Antibody Fv design against a Microbacterium DUF3263 domain-containing protein

This largely helical site posed a problem of mixed chemistry. Aspartates and glutamates, which are costly to bury without polar partners, lay among alanines, a leucine, a tryptophan and a histidine, so an antibody had to accommodate charge while fitting closely against nonpolar surface.

Target sequence: MPLTDRDRAILDFEAEWRRHAGAKEEAIRADLALSPARYYQLLGRLIDTTEAQEHDPMLVKRLRRVRDERLATQSRHASPR

Starting Fv: VH: QVQLLESGAELARPGASVKLSCKASGYTFSTSAMQWVRQRPGQGLEWIGAILPFSGIIRYSQKFKGKATLTADTSSSTASMQLSSLASEDSAVYYCARITTLSSYWGQGTSVTVSS VL: DIQMTQSPSSLSASLGGKVTITCKANQDISKLVAWYQHKPGKGPRLLIYYTSNLGSGISSRFSGSGSGRDYSFSISNLEPEDAATYYCLQLYSAIRTFGGGTKLEIK

This is the structural model for those sequences.
Amino acid sequence: MPLTDRDRAILDFEAEWRRHAGAKEEAIRADLALSPARYYQLLGRLIDTTEAQEHDPMLVKRLRRVRDERLATQSRHASPR
Amino acid sequence: QVQLLESGAELARPGASVKLSCKASGYTFSTSAMQWVRQRPGQGLEWIGAILPFSGIIRYSQKFKGKATLTADTSSSTASMQLSSLASEDSAVYYCARITTLSSYWGQGTSVTVSS
Amino acid sequence: DIQMTQSPSSLSASLGGKVTITCKANQDISKLVAWYQHKPGKGPRLLIYYTSNLGSGISSRFSGSGSGRDYSFSISNLEPEDAATYYCLQLYSAIRTFGGGTKLEIK
Repeated sequence: MPLTDRDRAILDFEAEWRRHAGAKEEAIRADLALSPARYYQLLGRLIDTTEAQEHDPMLVKRLRRVRDERLATQSRHASPR
Repeated sequence: QVQLLESGAELARPGASVKLSCKASGYTFSTSAMQWVRQRPGQGLEWIGAILPFSGIIRYSQKFKGKATLTADTSSSTASMQLSSLASEDSAVYYCARITTLSSYWGQGTSVTVSS
Repeated sequence: DIQMTQSPSSLSASLGGKVTITCKANQDISKLVAWYQHKPGKGPRLLIYYTSNLGSGISSRFSGSGSGRDYSFSISNLEPEDAATYYCLQLYSAIRTFGGGTKLEIK
């Protein structure tokens, strides 16, 4: 599944914006013409792909770690099934 | 390194049209909006519009709607702006620029002179 | 379109001094403002982005601050090469807007 140009734009924006707090959602709209909800939906799918990892391995590794830490926190508080 | 190379100077008669081009290198052309800015003699910078190639979305300053038409060709990494119905007040230096909320790179500018 | 009111339109200052330029937006722009230097015959040069971050290779003599609608840009320890026209640019909207510019002369 080759990266689309939109995929590359999302990954590069995410890499650059990690260094800055604040108006990221406004910048997503202004620079990418995406809603923040759509941006994060697409990003979430991208970080599980080999193609995104090849494009920016450090970014993908960090994003997977943040997601895994979030899921682990949620599991510690969830009821057993 | 990001480079934006603009087309050469233009001389035009009132009522004519011109097409300016901007060839990009050093980044993936389709992932960032290409923007156009002008400066008339003795005046400040005026933002004209932007095209985001991967989405095809185009935005214009209200002042330049109907005056400017933006296109982009990803295969040649070239953005273009057509200026129509030229008048003397359209005489200016025109820049293409890659402007994001965190960075920018600019072309060298293209002079357009409209005279009778 | 968002309007950016830049002040003053011109000023003159001495070497080694300090100047401050302001921009006021007609709405909250969430610190998404950049400041540019423009000299005749050259393309504009990014000095400050996201209100207060220095652009690549830019001297710390340049600084910026602000929030909401009100933004400031300063140059300290003025040097002869600081003579230029300076612009704010709002980046909150995909339809960008420059301030009117400030022409700085060094005495």

All structures and changes in binding described here were computed, and none was measured. Numbering runs sequentially along each chain, without an antibody numbering scheme. Each round was compared with the parent sequence, the best design up to that point.

Round 1. Tryptophan in place of heavy-chain Leu102, with lysine in place of light-chain Tyr50, probably meant a large loss in affinity. The leucine in CDR-H3 had rested against target Glu16, Trp17 and His20, while the tyrosine had hydrogen-bonded to the backbone of target Ala21 and Ala23. The variant could not be placed reliably, so crowding by the indole remained a guess. The parent was kept.

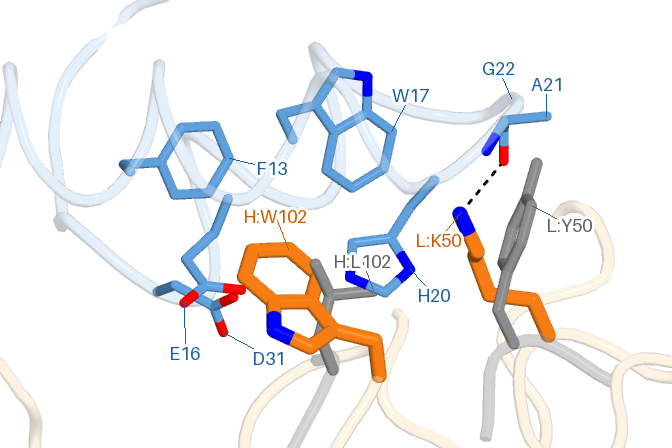
Heavy-chain Trp102 and light-chain Lys50 near target Glu16, Trp17 and His20, with old side chains gray, new ones orange and target residues blue. The close-ups each come from a single predicted structure, whose polar contacts are dashed; the description keeps to bonds found in a majority of the models.

Round 2. Relative to the parent sequence, asparagine in place of heavy-chain Ser55 and valine in place of heavy-chain Ile57 raised predicted affinity. In CDR-H2, the serine had made no lasting contact, whereas the asparagine brushed target Leu32 and Ala33. The valine packed against target Ala33, which the isoleucine had only grazed. A shorter branched side chain may have let the loop sit closer, though neither substitution was tested alone. Both were carried forward.

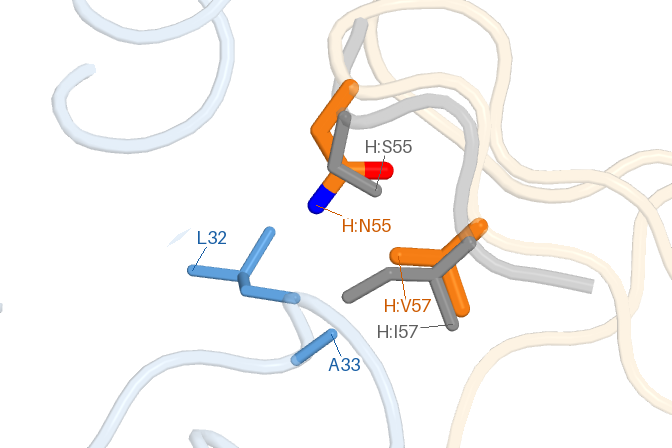
Heavy-chain Val57 and Asn55 beside target Leu32 and Ala33.

Round 3. With histidine in place of heavy-chain Ser30, isoleucine in place of light-chain Ala94 and valine in place of light-chain Arg96, modelled binding worsened sharply. The histidine preserved the hydrogen bond to target Asp5, and CDR-L3 gained backbone hydrogen bonds to target Arg29 and Ala30. Valine, however, could not replace the arginine's salt bridge to target Asp31. Leaving that carboxylate without its counter-charge was a plausible cost, and the variant was dropped.

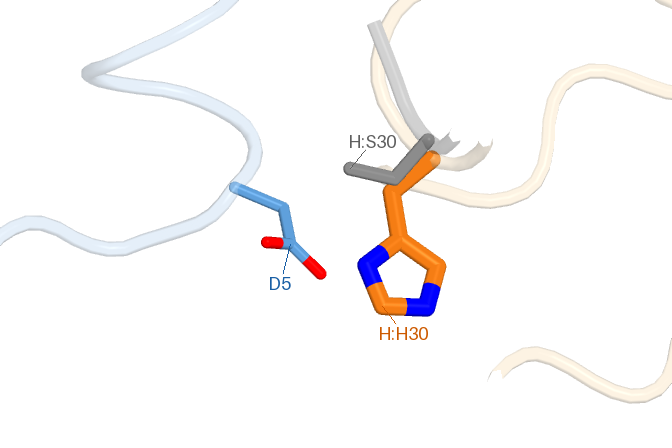
Heavy-chain His30 beside target Asp5.

Round 4. Given glycine in place of heavy-chain Arg59, threonine in place of light-chain Ser30 and methionine in place of light-chain Tyr50, the variant was expected to fall short of the parent in binding. The first two positions had scarcely reached the target. Methionine lay against target Trp17 but gave up the tyrosine's hydrogen bonds to the target backbone, and heavy-chain Thr101 lost its bond to that tryptophan. The exchange may have been a poor one, and the parent stayed.

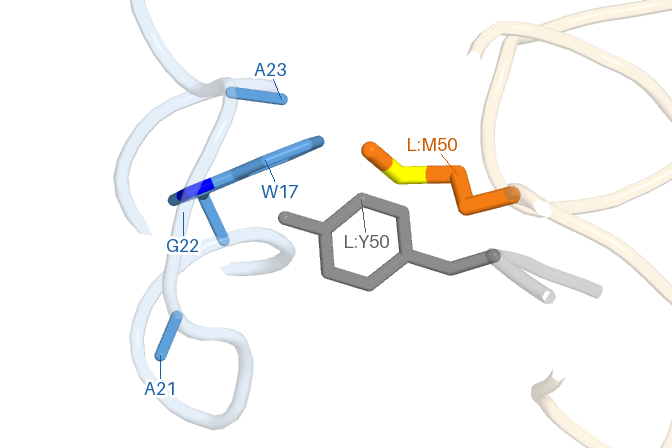
Light-chain Met50 near target Trp17, Ala21, Gly22 and Ala23.

Round 5. Per the model, lysine in place of heavy-chain Thr31 and methionine in place of light-chain Leu32 probably lowered affinity greatly. The threonine had fitted against target Arg8 and Ala9; lysine kept the alanine contact and formed a salt bridge with target Asp12. Methionine retained the leucine's contact with target Glu26 but lost target Ala23. The new ion pair apparently did not repay the disturbed packing, and neither substitution was kept.

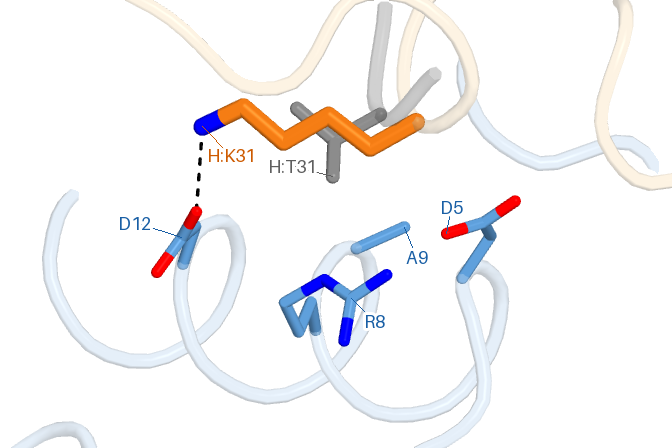
Heavy-chain Lys31 among target Asp5, Arg8, Ala9 and Asp12.

Round 6. After tyrosine in place of heavy-chain Ser30 and leucine in place of heavy-chain Thr31, predicted binding was much reduced. The serine's hydrogen bond to target Asp5 disappeared, and the tyrosine only skimmed target Ala9. Leucine shifted contact from target Arg8 toward Asp12, putting hydrocarbon against a carboxylate. This stretch of CDR-H1 seemed to suit small polar residues, and it was left as before.

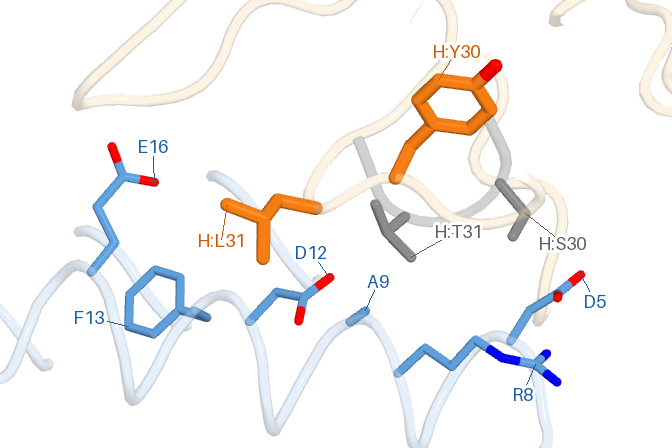
Heavy-chain Leu31 and Tyr30 near target Asp5, Arg8, Ala9 and Asp12.

Round 7. Alanine in place of heavy-chain Thr28, with arginine in place of light-chain Tyr50, probably made no real difference to computed affinity. The threonine's marginal contact with target Arg8 went. Arginine kept the hydrogen bond to the backbone of target Ala21 and lay against target Trp17 and His20. Its flat, hydrogen-bonding guanidinium may have stood in for the tyrosine ring and hydroxyl. The parent was retained.

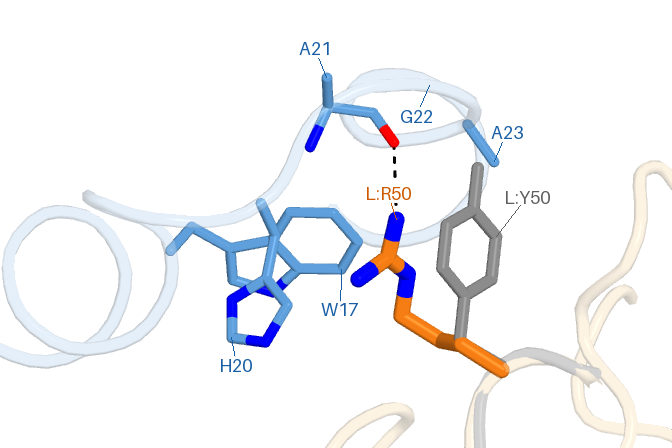
Light-chain Arg50 near target Trp17, His20 and Ala21.

Round 8. Against the parent baseline, arginine in place of light-chain Ser30 and proline in place of light-chain Ser93 lowered predicted affinity. Both serines had been peripheral, as was the proline. The arginine made a salt bridge with target Glu26 but also approached target Arg29, where repulsion may have offset the attraction. Heavy-chain Thr101 also lost its hydrogen bond to target Trp17. The pair was discarded.

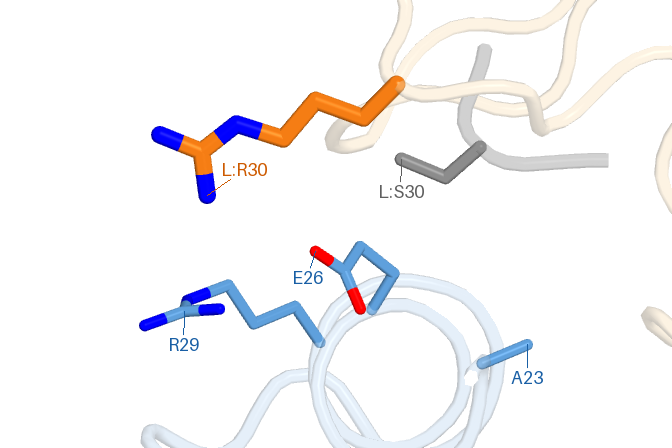
Light-chain Arg30 near target Ala23, Glu26 and Arg29.

Round 9. With tyrosine in place of both heavy-chain Phe54 and heavy-chain Val57, modelled binding worsened. The phenylalanine had spanned target Asp5, Arg6, Ala9 and Leu32, but its replacement held only target Arg6. The other tyrosine made weaker contact with target Ala33 than valine had. The added hydroxyl and bulk may have unseated CDR-H2, and the parent stayed.

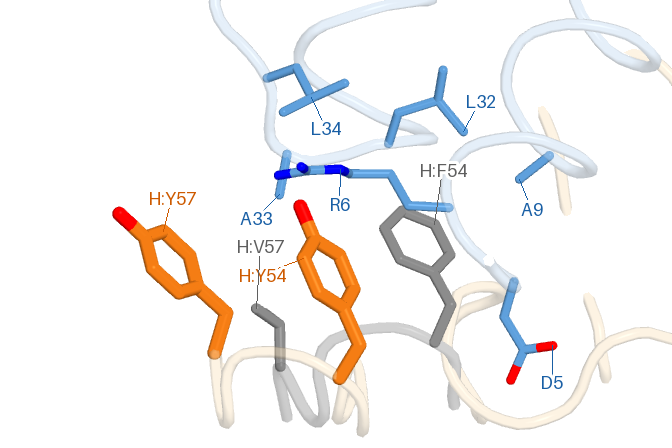
Heavy-chain Tyr54 and Tyr57 near target Arg6, Ala9, Leu32 and Ala33.

Round 10. Given proline in place of heavy-chain Thr31, glutamate in place of heavy-chain Leu102 and valine in place of light-chain Leu32, the variant was expected to bind far less well than the parent. All three original residues had packed against the target, and no dependable complex emerged without them. A glutamate where leucine had touched target Glu16 could have been repelled, but no contacts were available to show it. None was kept.

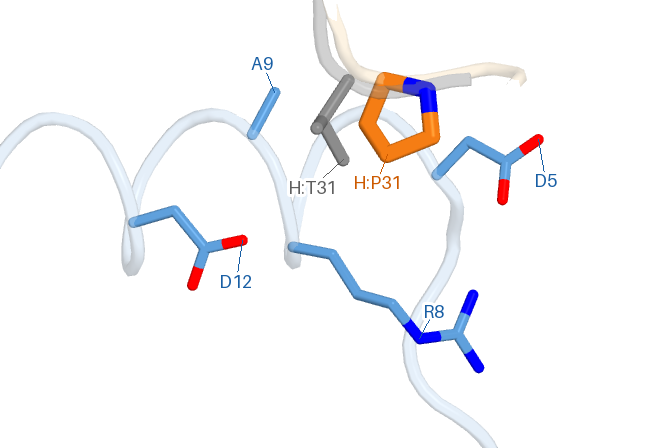
Heavy-chain Pro31 near target Asp5, Arg8, Ala9 and Asp12.

Round 11. By the model's account, methionine in place of heavy-chain Thr31 and leucine in place of heavy-chain Thr101 probably cut affinity severely. The latter threonine had hydrogen-bonded to target Trp17 and Asp31 and packed against target Ala27. Both replacements were larger and lacked a hydroxyl, but the variant's placement was too uncertain to explain the loss. The parent stood.

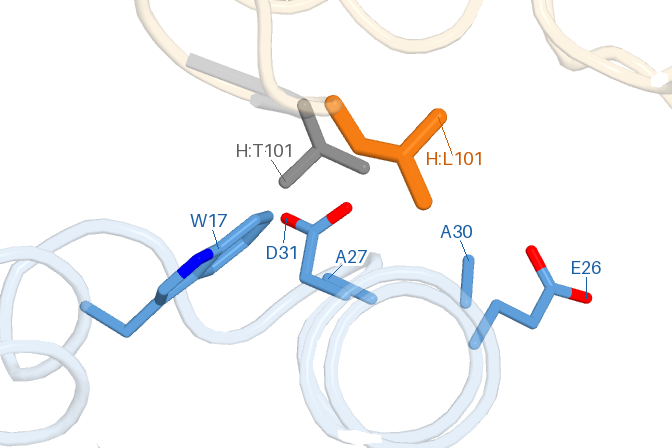
Heavy-chain Leu101 near target Trp17, Ala27 and Asp31.

Round 12. After tyrosine in place of heavy-chain Ser32 and alanine in place of heavy-chain Thr101, predicted binding was improved. Tyrosine just reached target Asp12 from a position that had made no stable contact. Alanine gave up the threonine's side-chain hydrogen bonds, but packed against target Trp17 and kept the backbone bond to target Asp31. This suggested that small size mattered more there than the hydroxyl. Both substitutions entered the parent sequence.

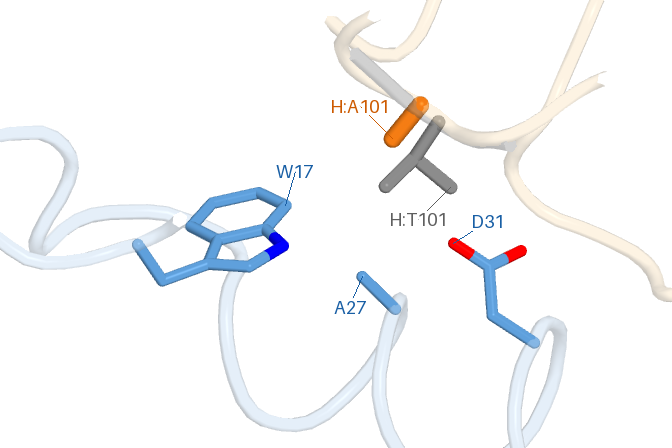
Heavy-chain Ala101 near target Trp17, Ala27 and Asp31.

Round 13. Glycine in place of heavy-chain Ser104, leucine in place of light-chain Val33 and asparagine in place of light-chain Leu91 probably brought a gain in computed affinity. Only the last position met the target, grazing its Ala30 before and after. Elsewhere, heavy-chain Tyr32 gained a hydrogen bond to target Glu16, heavy-chain Thr100 met target Asp31, and light-chain Tyr50 settled against target His20. The effect was presumably indirect, through loop positioning. All three were carried forward.

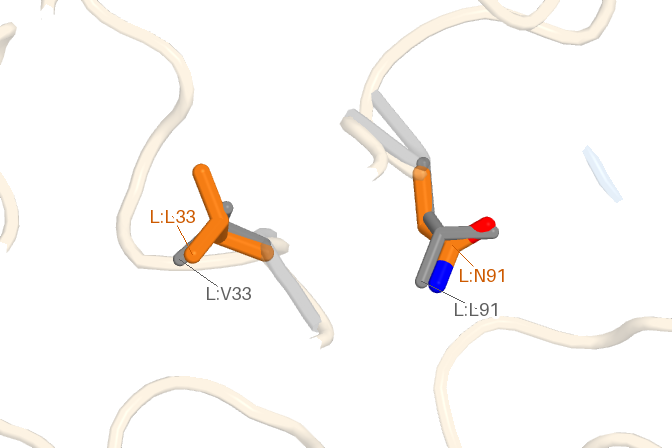
Light-chain Asn91 and Leu33, with no target residue near enough to be drawn.

Round 14. Compared with the parent, phenylalanine in place of light-chain Leu32 and aspartate in place of light-chain Tyr49 lowered predicted affinity substantially. Phenylalanine extended the leucine's contact with target Ala23 to target Trp17, Glu26 and Ala27, while aspartate lost the tyrosine's faint contact with target His20. Heavy-chain Tyr32 and Thr100 lost their contacts, so the larger ring may have gained ground by displacing other loops. Neither substitution was kept.

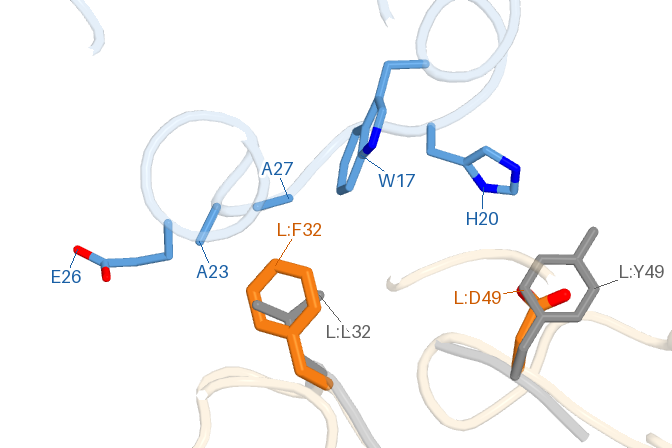
Light-chain Phe32 and Asp49 near target Trp17, His20, Ala23 and Glu26.

Round 15. With phenylalanine in place of both heavy-chain Leu102 and light-chain Tyr50, modelled binding worsened greatly. The heavy-chain ring kept target Glu16 and Trp17 but lost target His20. The light-chain ring added target Trp17 to the tyrosine's contacts with target His20 and Ala23. Heavy-chain Tyr32 and Thr100 again disengaged, suggesting that the rings fitted poorly around the tryptophan. The parent was retained.

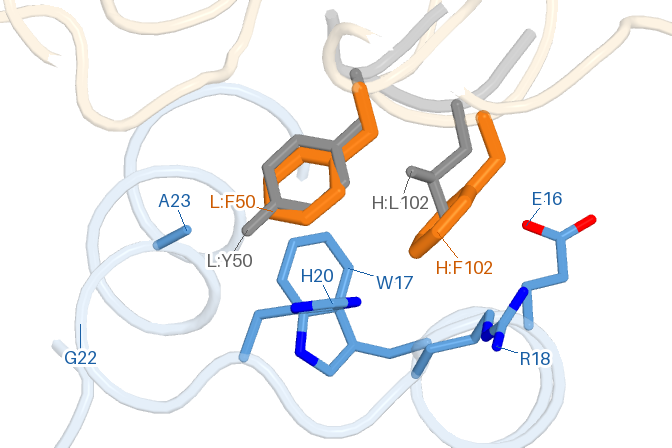
Light-chain Phe50 and heavy-chain Phe102 near target Glu16, Trp17 and His20.

Round 16. Given tryptophan in place of light-chain Leu32, threonine in place of light-chain Tyr49 and leucine in place of light-chain Ala94, the variant was expected to fall far below the parent in binding. The original leucine and alanine had rested on target Ala23 and Ala30, respectively. Enlarging both may have held the surfaces apart, though no trustworthy binding geometry was found. The variant was dropped.

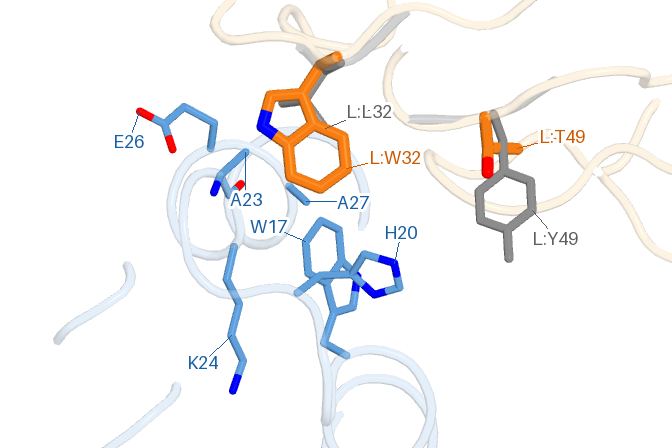
Light-chain Trp32 and Thr49, laid onto the earlier design's pose, near target Trp17, His20 and Ala23.

Round 17. Per the model, lysine in place of heavy-chain Ser30, asparagine in place of heavy-chain Leu102 and histidine in place of light-chain Tyr50 probably reduced affinity steeply. Lysine turned the hydrogen bond with target Asp5 into a salt bridge. The asparagine and histidine each touched only target Trp17, leaving target Glu16, His20 and Ala23 without those side chains' packing. That loss plausibly outweighed the ion pair, and the parent stayed.

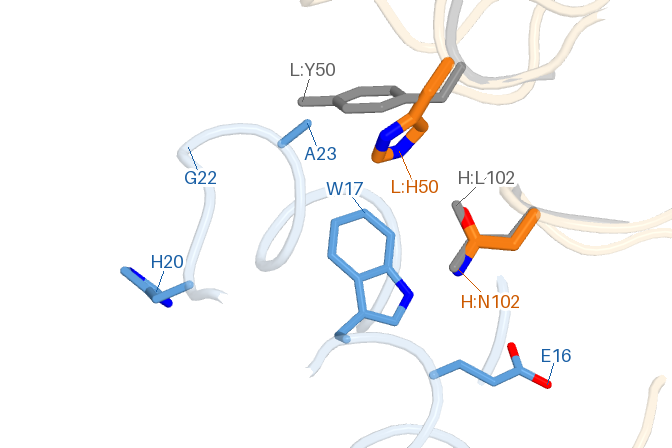
Light-chain His50 and heavy-chain Asn102 near target Glu16, Trp17, His20 and Ala23.

Round 18. After valine in place of heavy-chain Tyr32 and threonine in place of heavy-chain Ala101, predicted binding was essentially unchanged. Valine lost the hydrogen bond to target Glu16, while threonine restored side-chain bonds to target Trp17 and Asp31. The changes may have cancelled, and neither the tyrosine nor the alanine appeared indispensable. The parent was retained.

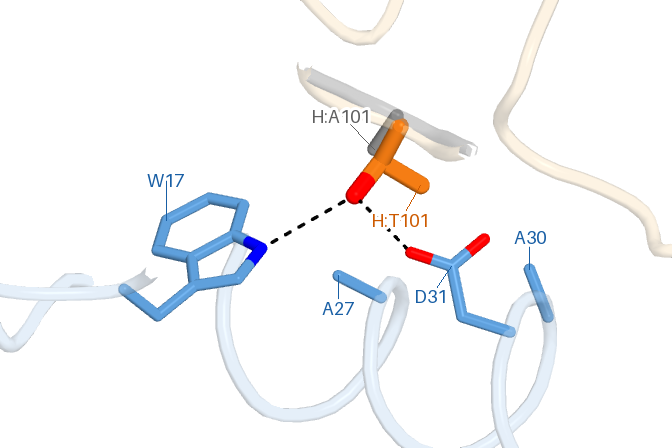
Heavy-chain Thr101 near target Trp17, Ala27 and Asp31.

The best design came from round 13. It combined heavy-chain Tyr32, Asn55, Val57, Ala101 and Gly104 with light-chain Leu33 and Asn91, had a confidently modelled interface, and was predicted to bind far better than the starting Fv.

Final Fv: VH: QVQLLESGAELARPGASVKLSCKASGYTFSTYAMQWVRQRPGQGLEWIGAILPFNGVIRYSQKFKGKATLTADTSSSTASMQLSSLASEDSAVYYCARITALSGYWGQGTSVTVSS VL: DIQMTQSPSSLSASLGGKVTITCKANQDISKLLAWYQHKPGKGPRLLIYYTSNLGSGISSRFSGSGSGRDYSFSISNLEPEDAATYYCLQNYSAIRTFGGGTKLEIK

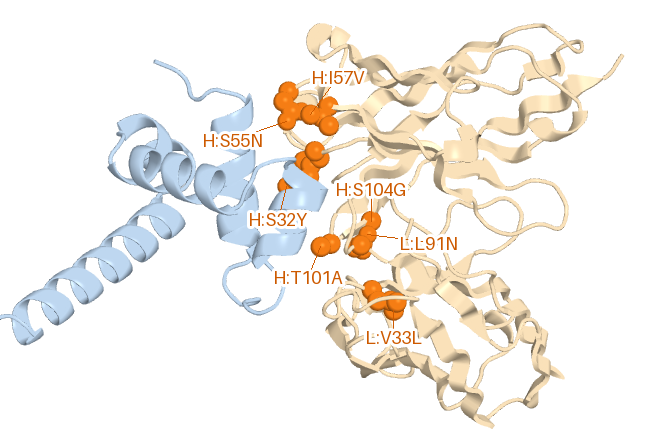
The whole final complex, with the target pale blue, the binder pale orange and side chains that differ from the start as orange spheres.

Because substitutions always came in groups, the preferences at single positions remained inferences. In the heavy chain, the predictions favored small polar Ser30 and Thr31 against target Asp5, Arg8 and Ala9, and nonpolar Leu52, Phe54 and Val57 over the patch around target Ala9, Leu32 and Ala33. They favored alanine or threonine at heavy-chain position 101, with its backbone bonded to target Asp31, and heavy-chain Leu102 against target Glu16, Trp17 and His20.

In the light chain, they favored Arg96 as the counter-charge to target Asp31, Tyr92 against target Glu26, and the modestly sized Leu32 and Ala94 against target Ala23 and Ala30. Light-chain position 50 suited tyrosine, with arginine apparently tolerated. The predictions argued against adding bulk at snug positions, replacing heavy-chain Leu102 with aromatic or polar residues, and giving up established packing for a new salt bridge.